# Swapping side chains on a minibinder for UPF0102 protein A3J67_02570

The target is UPF0102 protein A3J67_02570, from the unclassified Parcubacteria group.

Target sequence: MISDRITIGKIGENLAAEYLKKERYAILDRNFKTKIGELDIIAKDRKNVLVFIEVKTLAVPEKNFKTEQRIFPEDHLSPSKLKKLLRLAELYCALHGDKISSDAERRIDLVAIDLDLASGKTHIRHLENIMP

Starting binder: MTPKEERARAILKFILRRFAPELSEDEVRAYADELLRNGSDDAAYEAVVRELKRFIDDPEDRRIFESEVRSATDSALQ

All structures and binding effects here are computed, not measured, and may be mistaken.

## 1. Arg7, Ala10 and Ser67

On the binder's first helix, Arg7 forms a salt bridge with target Asp4, and Ala10 touches target Leu117. On its fourth, Ser67 hydrogen-bonds to target Lys10. Would swapping Arg7 to Lys, Ala10 to Met and Ser67 to Tyr disrupt binding?

Result: Yes, predicted binding is weaker, so the starting design remains the current lead. The lysine and methionine keep the old contacts. The tyrosine rests against Lys10 without a hydrogen bond, and binder Ser71 loses touch with that lysine. The missing bond may matter, though no swap is isolated.

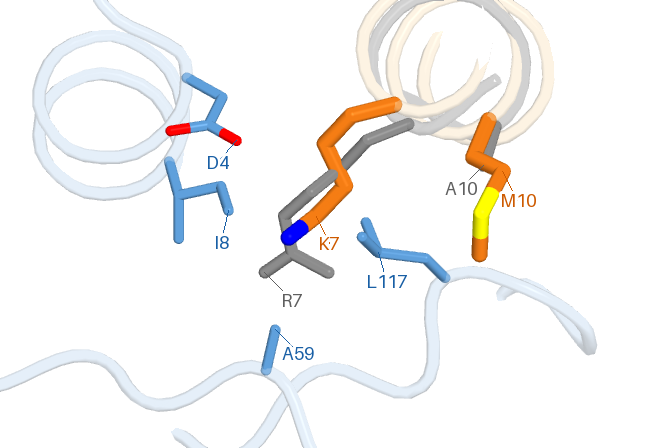
Arg7 to Lys and Ala10 to Met near target Asp4 and Leu117, with old side chains gray, new ones orange and target residues blue. Throughout, dashed lines are the polar contacts of just the one model drawn; the text follows the consensus of the predictions, so the two can differ.

## 2. Ile11, Arg17 and Glu60

Binder Ile11 nestles against target Asp4, Ile8 and Leu117. Binder Arg17 hydrogen-bonds to the Leu117 backbone, and binder Glu60 pairs with target Lys21. Is a mutant with Ile11 to Tyr, Arg17 to Lys and Glu60 to Asp worth synthesizing for tighter binding?

Result: No, it is predicted to bind far worse. No reliable bound arrangement emerges. Tyrosine may crowd the isoleucine's space, while the shorter lysine and aspartate may fall short of their partners.

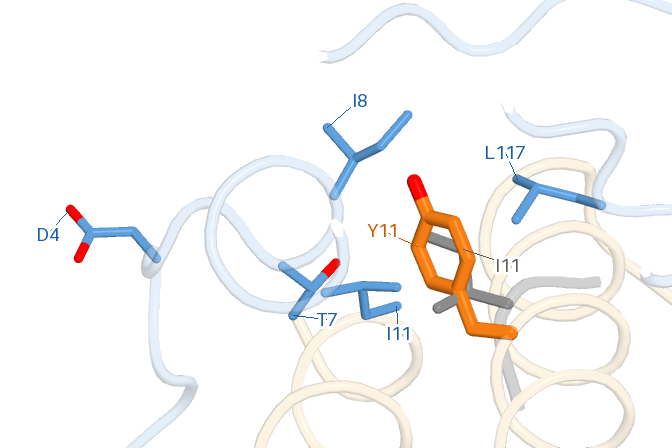
Ile11 to Tyr among target Asp4, Ile8 and Leu117.

## 3. Glu68

Glu68, on the binder's fourth helix, lies against target Ile11 and hydrogen-bonds to target Asn14. Does Glu68 to Leu undermine what the current lead does well?

Result: Yes, modelled binding declines. Leucine touches target Lys10 and Ile11 but cannot hydrogen-bond to Asn14. In this design, the added packing apparently does not repay the lost bond.

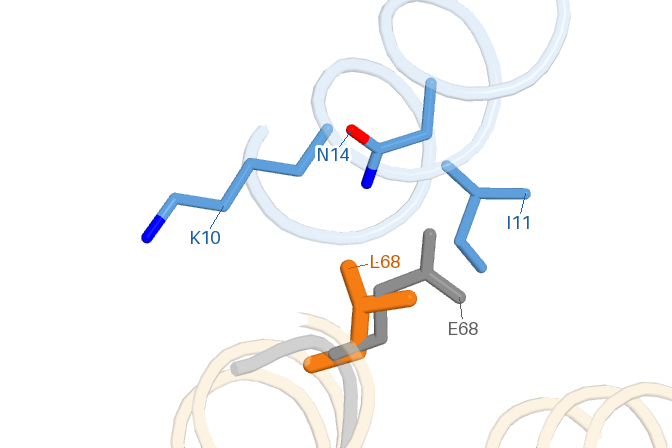
Glu68 to Leu beside target Lys10, Ile11 and Asn14.

## 4. Ala10, Ser71 and Ala72

Binder Ser71 sits against target Thr7 and Lys10, hydrogen-bonding to Thr7 through side chain and backbone. Binder Ala72 only grazes Thr7, and binder Ala10 meets target Leu117. Would Ala10 to Gly, Ser71 to Arg and Ala72 to Leu disrupt binding?

Result: Yes, severely, according to the prediction. The binder cannot be placed with confidence. Larger side chains could push its fourth helix away from Thr7, and glycine could loosen its first.

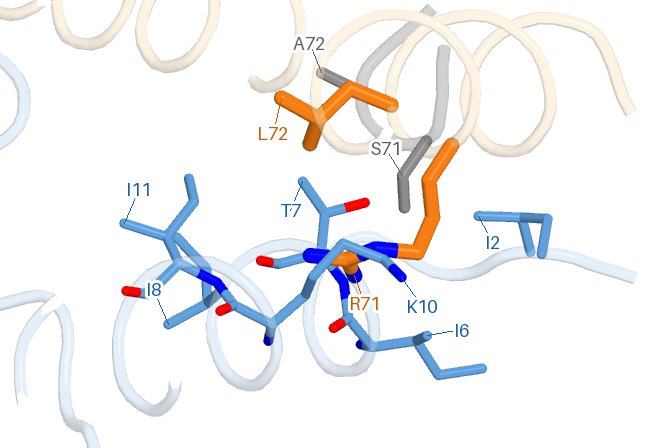
Ser71 to Arg and Ala72 to Leu, laid onto the earlier design's pose near target Thr7 and Lys10.

## 5. Ser71

Is Ser71 to Arg worth making alone, replacing the binder serine that hydrogen-bonds to target Thr7?

Result: No, expected binding is much poorer, again without a dependable pose. This swap is therefore enough to account for the previous setback. Serine probably fits a tight spot between helices, where arginine brings excess bulk and a positive charge near target Lys10.

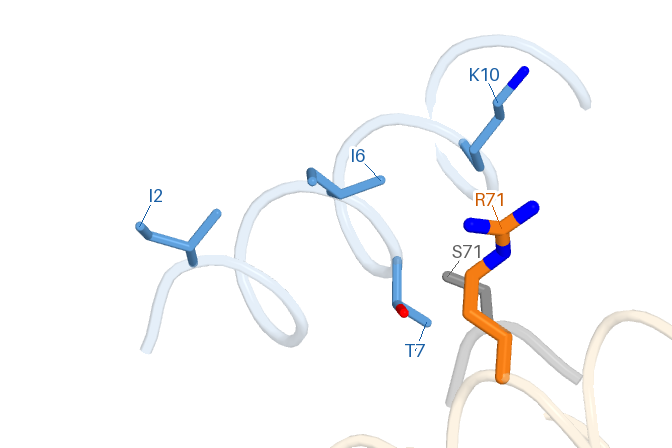
Ser71 to Arg near target Ile6, Thr7 and Lys10.

## 6. Ala10, Ser75 and Gln78

Binder Ser75 contacts target Ile2 and Ser3, the binder's terminal Gln78 touches target Met1, and binder Ala10 meets target Leu117. Do Ala10 to Val, Ser75 to Gly and Gln78 to Met undermine the current lead?

Result: Yes, predicted binding falls sharply. Valine still touches Leu117, but binder Ile11 and Arg17 lose their hold on it. Glycine merely brushes Ser3, and the methionine finds no lasting partner, although binder Lys4 now reaches Met1. The interface seems to loosen both at Leu117 and along the target's N-terminus.

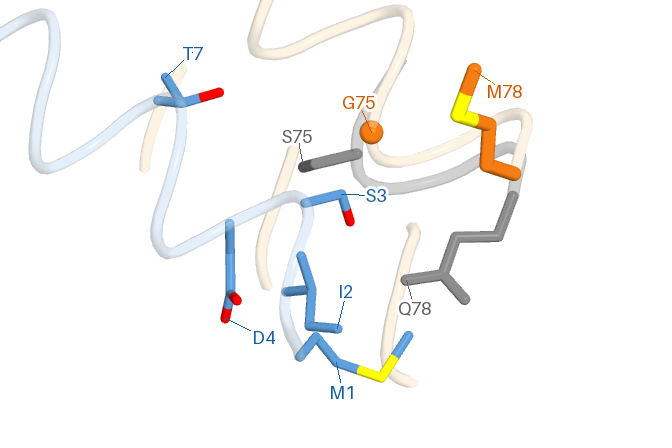
Ser75 to Gly and Gln78 to Met near target Met1, Ile2 and Ser3.

## 7. Ser67

Ser67, on the binder's fourth helix, hydrogen-bonds to target Lys10. Would Ser67 to Asp disrupt binding?

Result: No, it enhances predicted binding, and this mutant becomes the current lead. Aspartate packs against Lys10 and forms a salt bridge with it. The likely benefit is a complementary charge where serine offered only a neutral hydroxyl.

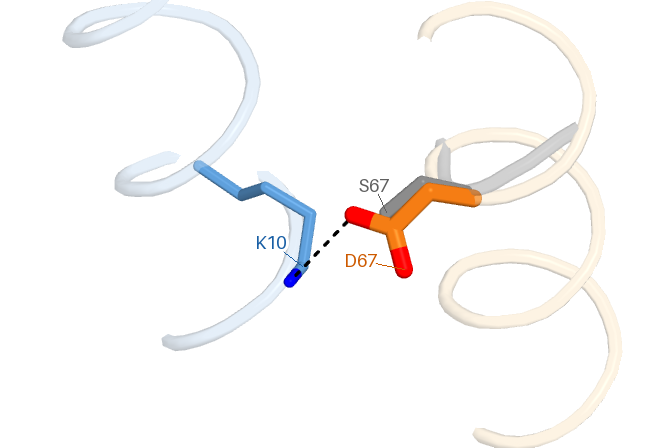
Ser67 to Asp beside target Lys10.

## 8. Arg18

Arg18, on the binder's first helix, leans on target Leu15 and forms a salt bridge with target Glu18. Is the Arg18 to Gln mutant worth synthesizing?

Result: No, its computed binding is far weaker, and its placement on the target is uncertain. Glutamine is shorter and uncharged, so the loss suggests that this particular lead relies on arginine's reach or its pairing with Glu18.

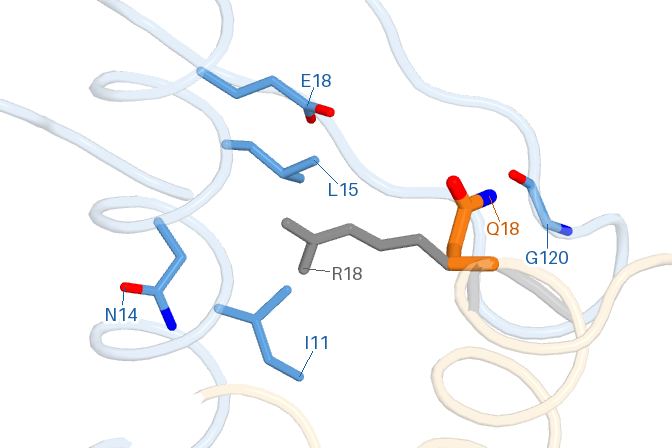
Arg18 to Gln, laid onto the earlier design's pose near target Leu15 and Glu18.

## 9. Ala10, Ile11 and Ser71

Binder Ala10 and Ile11 both touch target Leu117, with Ile11 also meeting target Asp4 and Ile8. Binder Ser71 bonds to target Thr7. Do Ala10 to Tyr, Ile11 to Trp and Ser71 to Asp undermine the current lead?

Result: Yes, the predicted loss is large. No convincing complex forms in the model. Neighboring aromatic rings may be too bulky here, and aspartate may suit the tight Thr7 contact poorly.

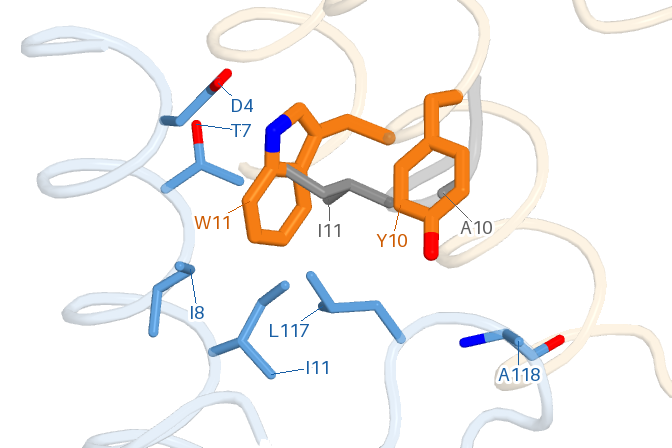
Ile11 to Trp and Ala10 to Tyr near target Asp4, Ile8 and Leu117.

## 10. Ala10, Glu68 and Asp74

Binder Ala10 contacts target Leu117, binder Glu68 engages target Ile11 and Asn14, and binder Asp74 touches target Ile2. Would Ala10 to Gln, Glu68 to Val and Asp74 to Leu disrupt binding?

Result: Yes, modelled binding drops steeply, leaving no trustworthy pose. Valine cannot bond to Asn14 and is less comfortable in a helix, but the other swaps may share the blame.

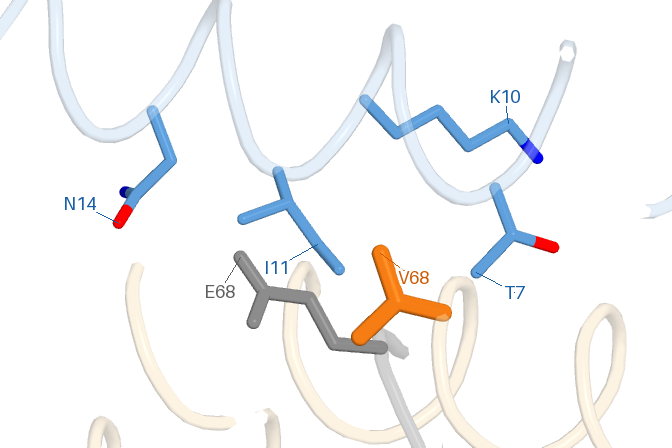
Glu68 to Val near target Lys10, Ile11 and Asn14.

## 11. Ala10, Arg18 and Gln78

Binder Arg18 reaches target Leu15 and Glu18, while binder Ala10 and Gln78 touch target Leu117 and Met1, respectively. Is a mutant with Ala10 to Leu, Arg18 to His and Gln78 to Phe worth making?

Result: No, it is expected to bind far less well. How it would sit on the target is unresolved. Histidine, short and mostly neutral, probably fails to replace arginine, as glutamine did in this lead.

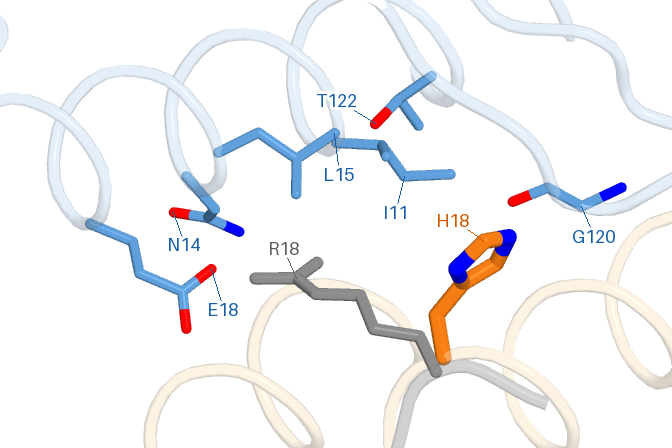
Arg18 to His, laid onto the earlier design's pose near target Leu15 and Glu18.

## 12. Lys13, Phe19 and Asp67

Binder Lys13 and Phe19, on the first helix, make no lasting target contact, while binder Asp67 pairs with target Lys10. Do Lys13 to Met, Phe19 to Gln and Asp67 to Ser undermine the current lead?

Result: Yes, predicted binding is much weaker. The methionine and glutamine remain unengaged, and serine scarcely reaches Lys10. Giving up the salt bridge probably explains part of the drop. Losing phenylalanine might also unsettle the binder's fold, which target contacts would not reveal.

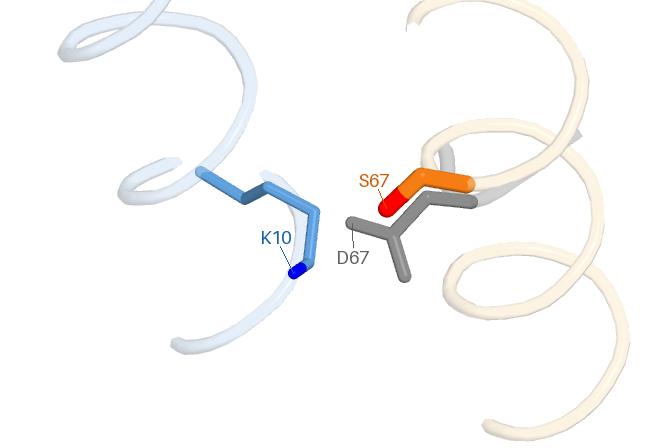
Asp67 to Ser beside target Lys10.

## 13. Arg7, Ser40 and Asp61

Binder Arg7 forms a salt bridge with target Asp4. The binder's Ser40, in a loop, and Asp61, on the fourth helix, have no steady target partner. Would Arg7 to Glu, Ser40 to Arg and Asp61 to Lys disrupt binding?

Result: No, computed binding improves, and all three swaps pass into the new lead. Glu7 lies against target Ile2 and Ser3, hydrogen-bonding to the Ser3 side chain and the backbone of Ser3 and Asp4. Binder Ala72 gains a backbone hydrogen bond to target Thr7, and binder Ser75 leaves Ser3 and bonds to Asp4. Binder Ala10 loses contact with target Leu117.

Backbone NH groups make good partners for a carboxylate, which may outweigh the lost salt bridge. Arg40 and Lys61 make no steady target contact, but their contribution cannot be excluded.

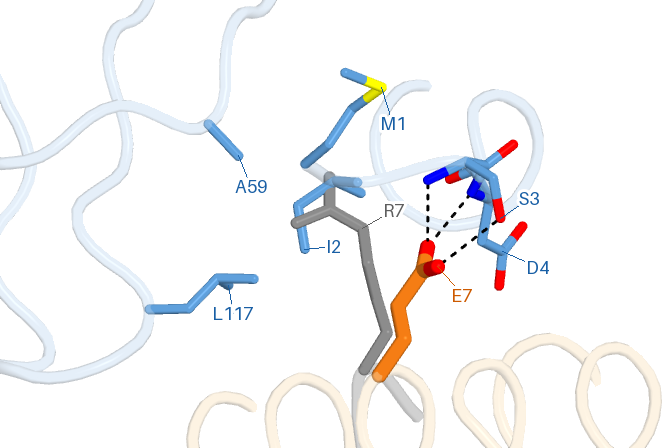
Arg7 to Glu near target Ile2, Ser3 and Asp4.

## 14. Arg18, Ala20 and Asp57

In the current lead, binder Arg18 touches target Leu15 but no longer pairs with target Glu18. Binder Ala20 and Asp57 sit in loops without steady target contacts. Is a mutant with Arg18 to Gln, Ala20 to Ile and Asp57 to Pro worth synthesizing?

Result: No, the prediction is for weaker binding. Gln18 hydrogen-bonds to the backbone of target Gly120, while the loop residues stay unengaged. Binder Glu7 shifts toward target Asp4, losing its packing against Ile2 and Ser3 and its bond to the Ser3 backbone. That slippage may be the cost, though its cause is unclear.

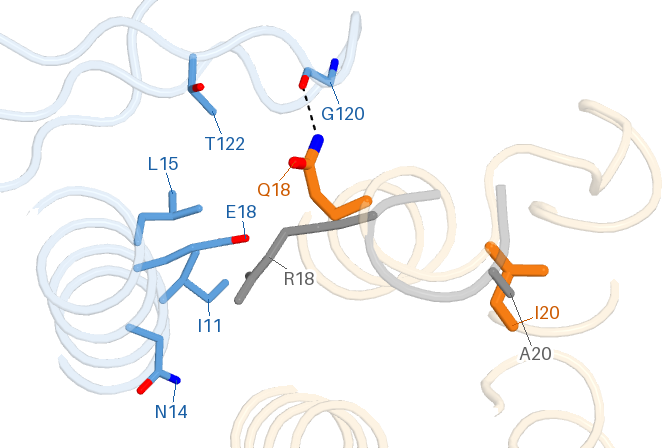
Arg18 to Gln and Ala20 to Ile near target Leu15, Glu18 and Gly120.

## 15. Arg18, Glu68 and Ser75

Binder Arg18 rests on target Leu15, binder Glu68 engages target Ile11 and Asn14, and binder Ser75 hydrogen-bonds to target Asp4. Do Arg18 to Gln, Glu68 to Leu and Ser75 to Ala undermine the current lead?

Result: No, the mutant keeps pace in predicted binding, though it does not replace the lead. Gln18 bonds to the target's Gly120 backbone, Leu68 packs against target Lys10 and Ile11, and Ala75 touches Asp4 without a hydrogen bond. The first two swaps each hurt earlier leads, so their cost seems to depend on context. Arginine, for instance, now has no salt bridge to lose.

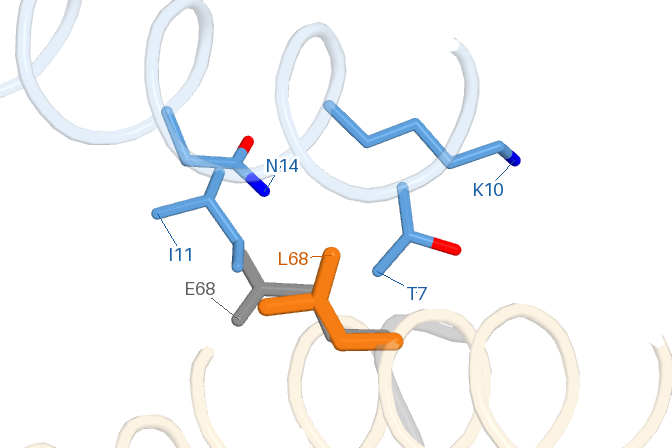
Glu68 to Leu beside target Lys10, Ile11 and Asn14.

## 16. Glu7, Ile11 and Glu68

Binder Glu7 bonds to target Ser3 and Asp4, binder Ile11 touches target Asp4 and Ile8, and binder Glu68 bonds to target Asn14. Would Glu7 to Leu, Ile11 to Val and Glu68 to Asn disrupt binding?

Result: Yes, the predicted damage is severe, with no well-defined binding position. Leucine cannot make glutamate's hydrogen bonds, and the shorter valine and asparagine may leave gaps.

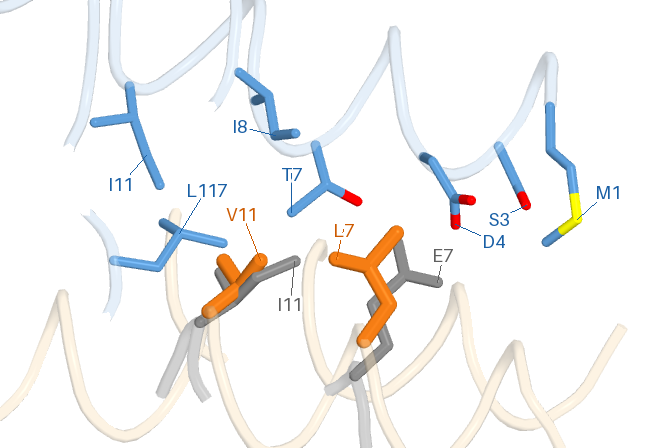
Ile11 to Val and Glu7 to Leu near target Ser3, Asp4 and Ile8.

## 17. Glu7, Ile64 and Asp67

Binder Glu7 holds the target's N-terminal loop, binder Ile64 rests against target Asn14, and binder Asp67 pairs with target Lys10. Is a mutant with Glu7 to His, Ile64 to Asp and Asp67 to Glu worth making?

Result: No, it is predicted to bind worse. Glu67 keeps the salt bridge and adds a hydrogen bond to Asn14, but His7 merely touches target Asp4. Asp64 still meets Asn14 while bringing negative charge close to target Glu18. Binder Ala72 loses its bond to target Thr7, and binder Ser75 shifts its packing from Asp4 to target Ser3. Lost hydrogen bonds and charge repulsion plausibly outweigh the gain.

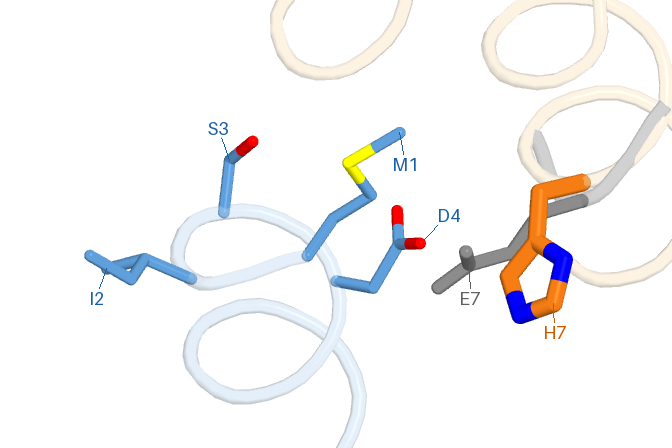
Glu7 to His near target Ile2, Ser3 and Asp4.

## What this target wants from a binder

The best design overall is mutant 13, carrying Ser67 to Asp, Arg7 to Glu, Ser40 to Arg and Asp61 to Lys. It has a confidently modelled interface and is predicted to bind far better than the start.

Final binder: MTPKEEEARAILKFILRRFAPELSEDEVRAYADELLRNGRDDAAYEAVVRELKRFIDDPEKRRIFEDEVRSATDSALQ

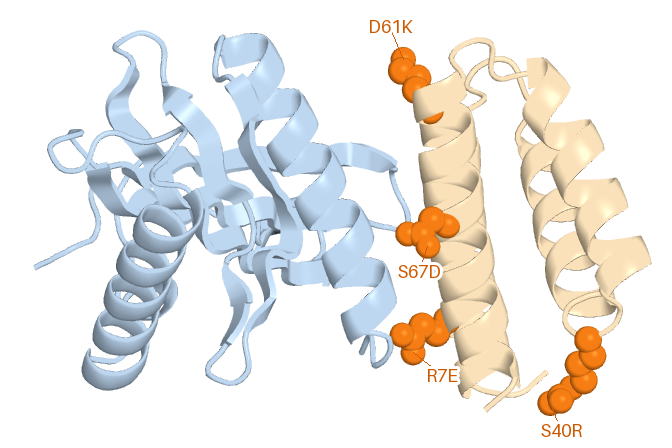
The final complex, with the target pale blue, the binder pale orange and side chains that differ from the start as orange spheres.

On the binder's first helix, the predictions favor Glu7 for hydrogen bonds to the target's N-terminal loop and a medium-sized hydrophobic residue, Ile11, against target Ile8. Binder Phe14 spreads across target Ile11, Leu115, Asp116, Leu117, Gly120 and Thr122, with binder Ile15 also against target Ile11, although neither was varied. Binder Arg17 reaches the Leu117 backbone, and binder Arg18 covers target Leu15.

On the fourth helix, they favor an acidic residue at binder position 67 facing target Lys10, and small residues, Ser71 and Ala72, against target Thr7. Binder Ile64 and Glu68 meet target Asn14, and binder Ser75 bonds to target Asp4. Positions 18, 68 and 75 tolerate change in one combination, with no predicted gain.

The clearest swap to avoid is arginine at binder position 71. Evidence from combined swaps also argues, less firmly, against large aromatics at binder positions 10 and 11, losing the hydrogen bonds of Glu7, and placing negative charge near target Glu18.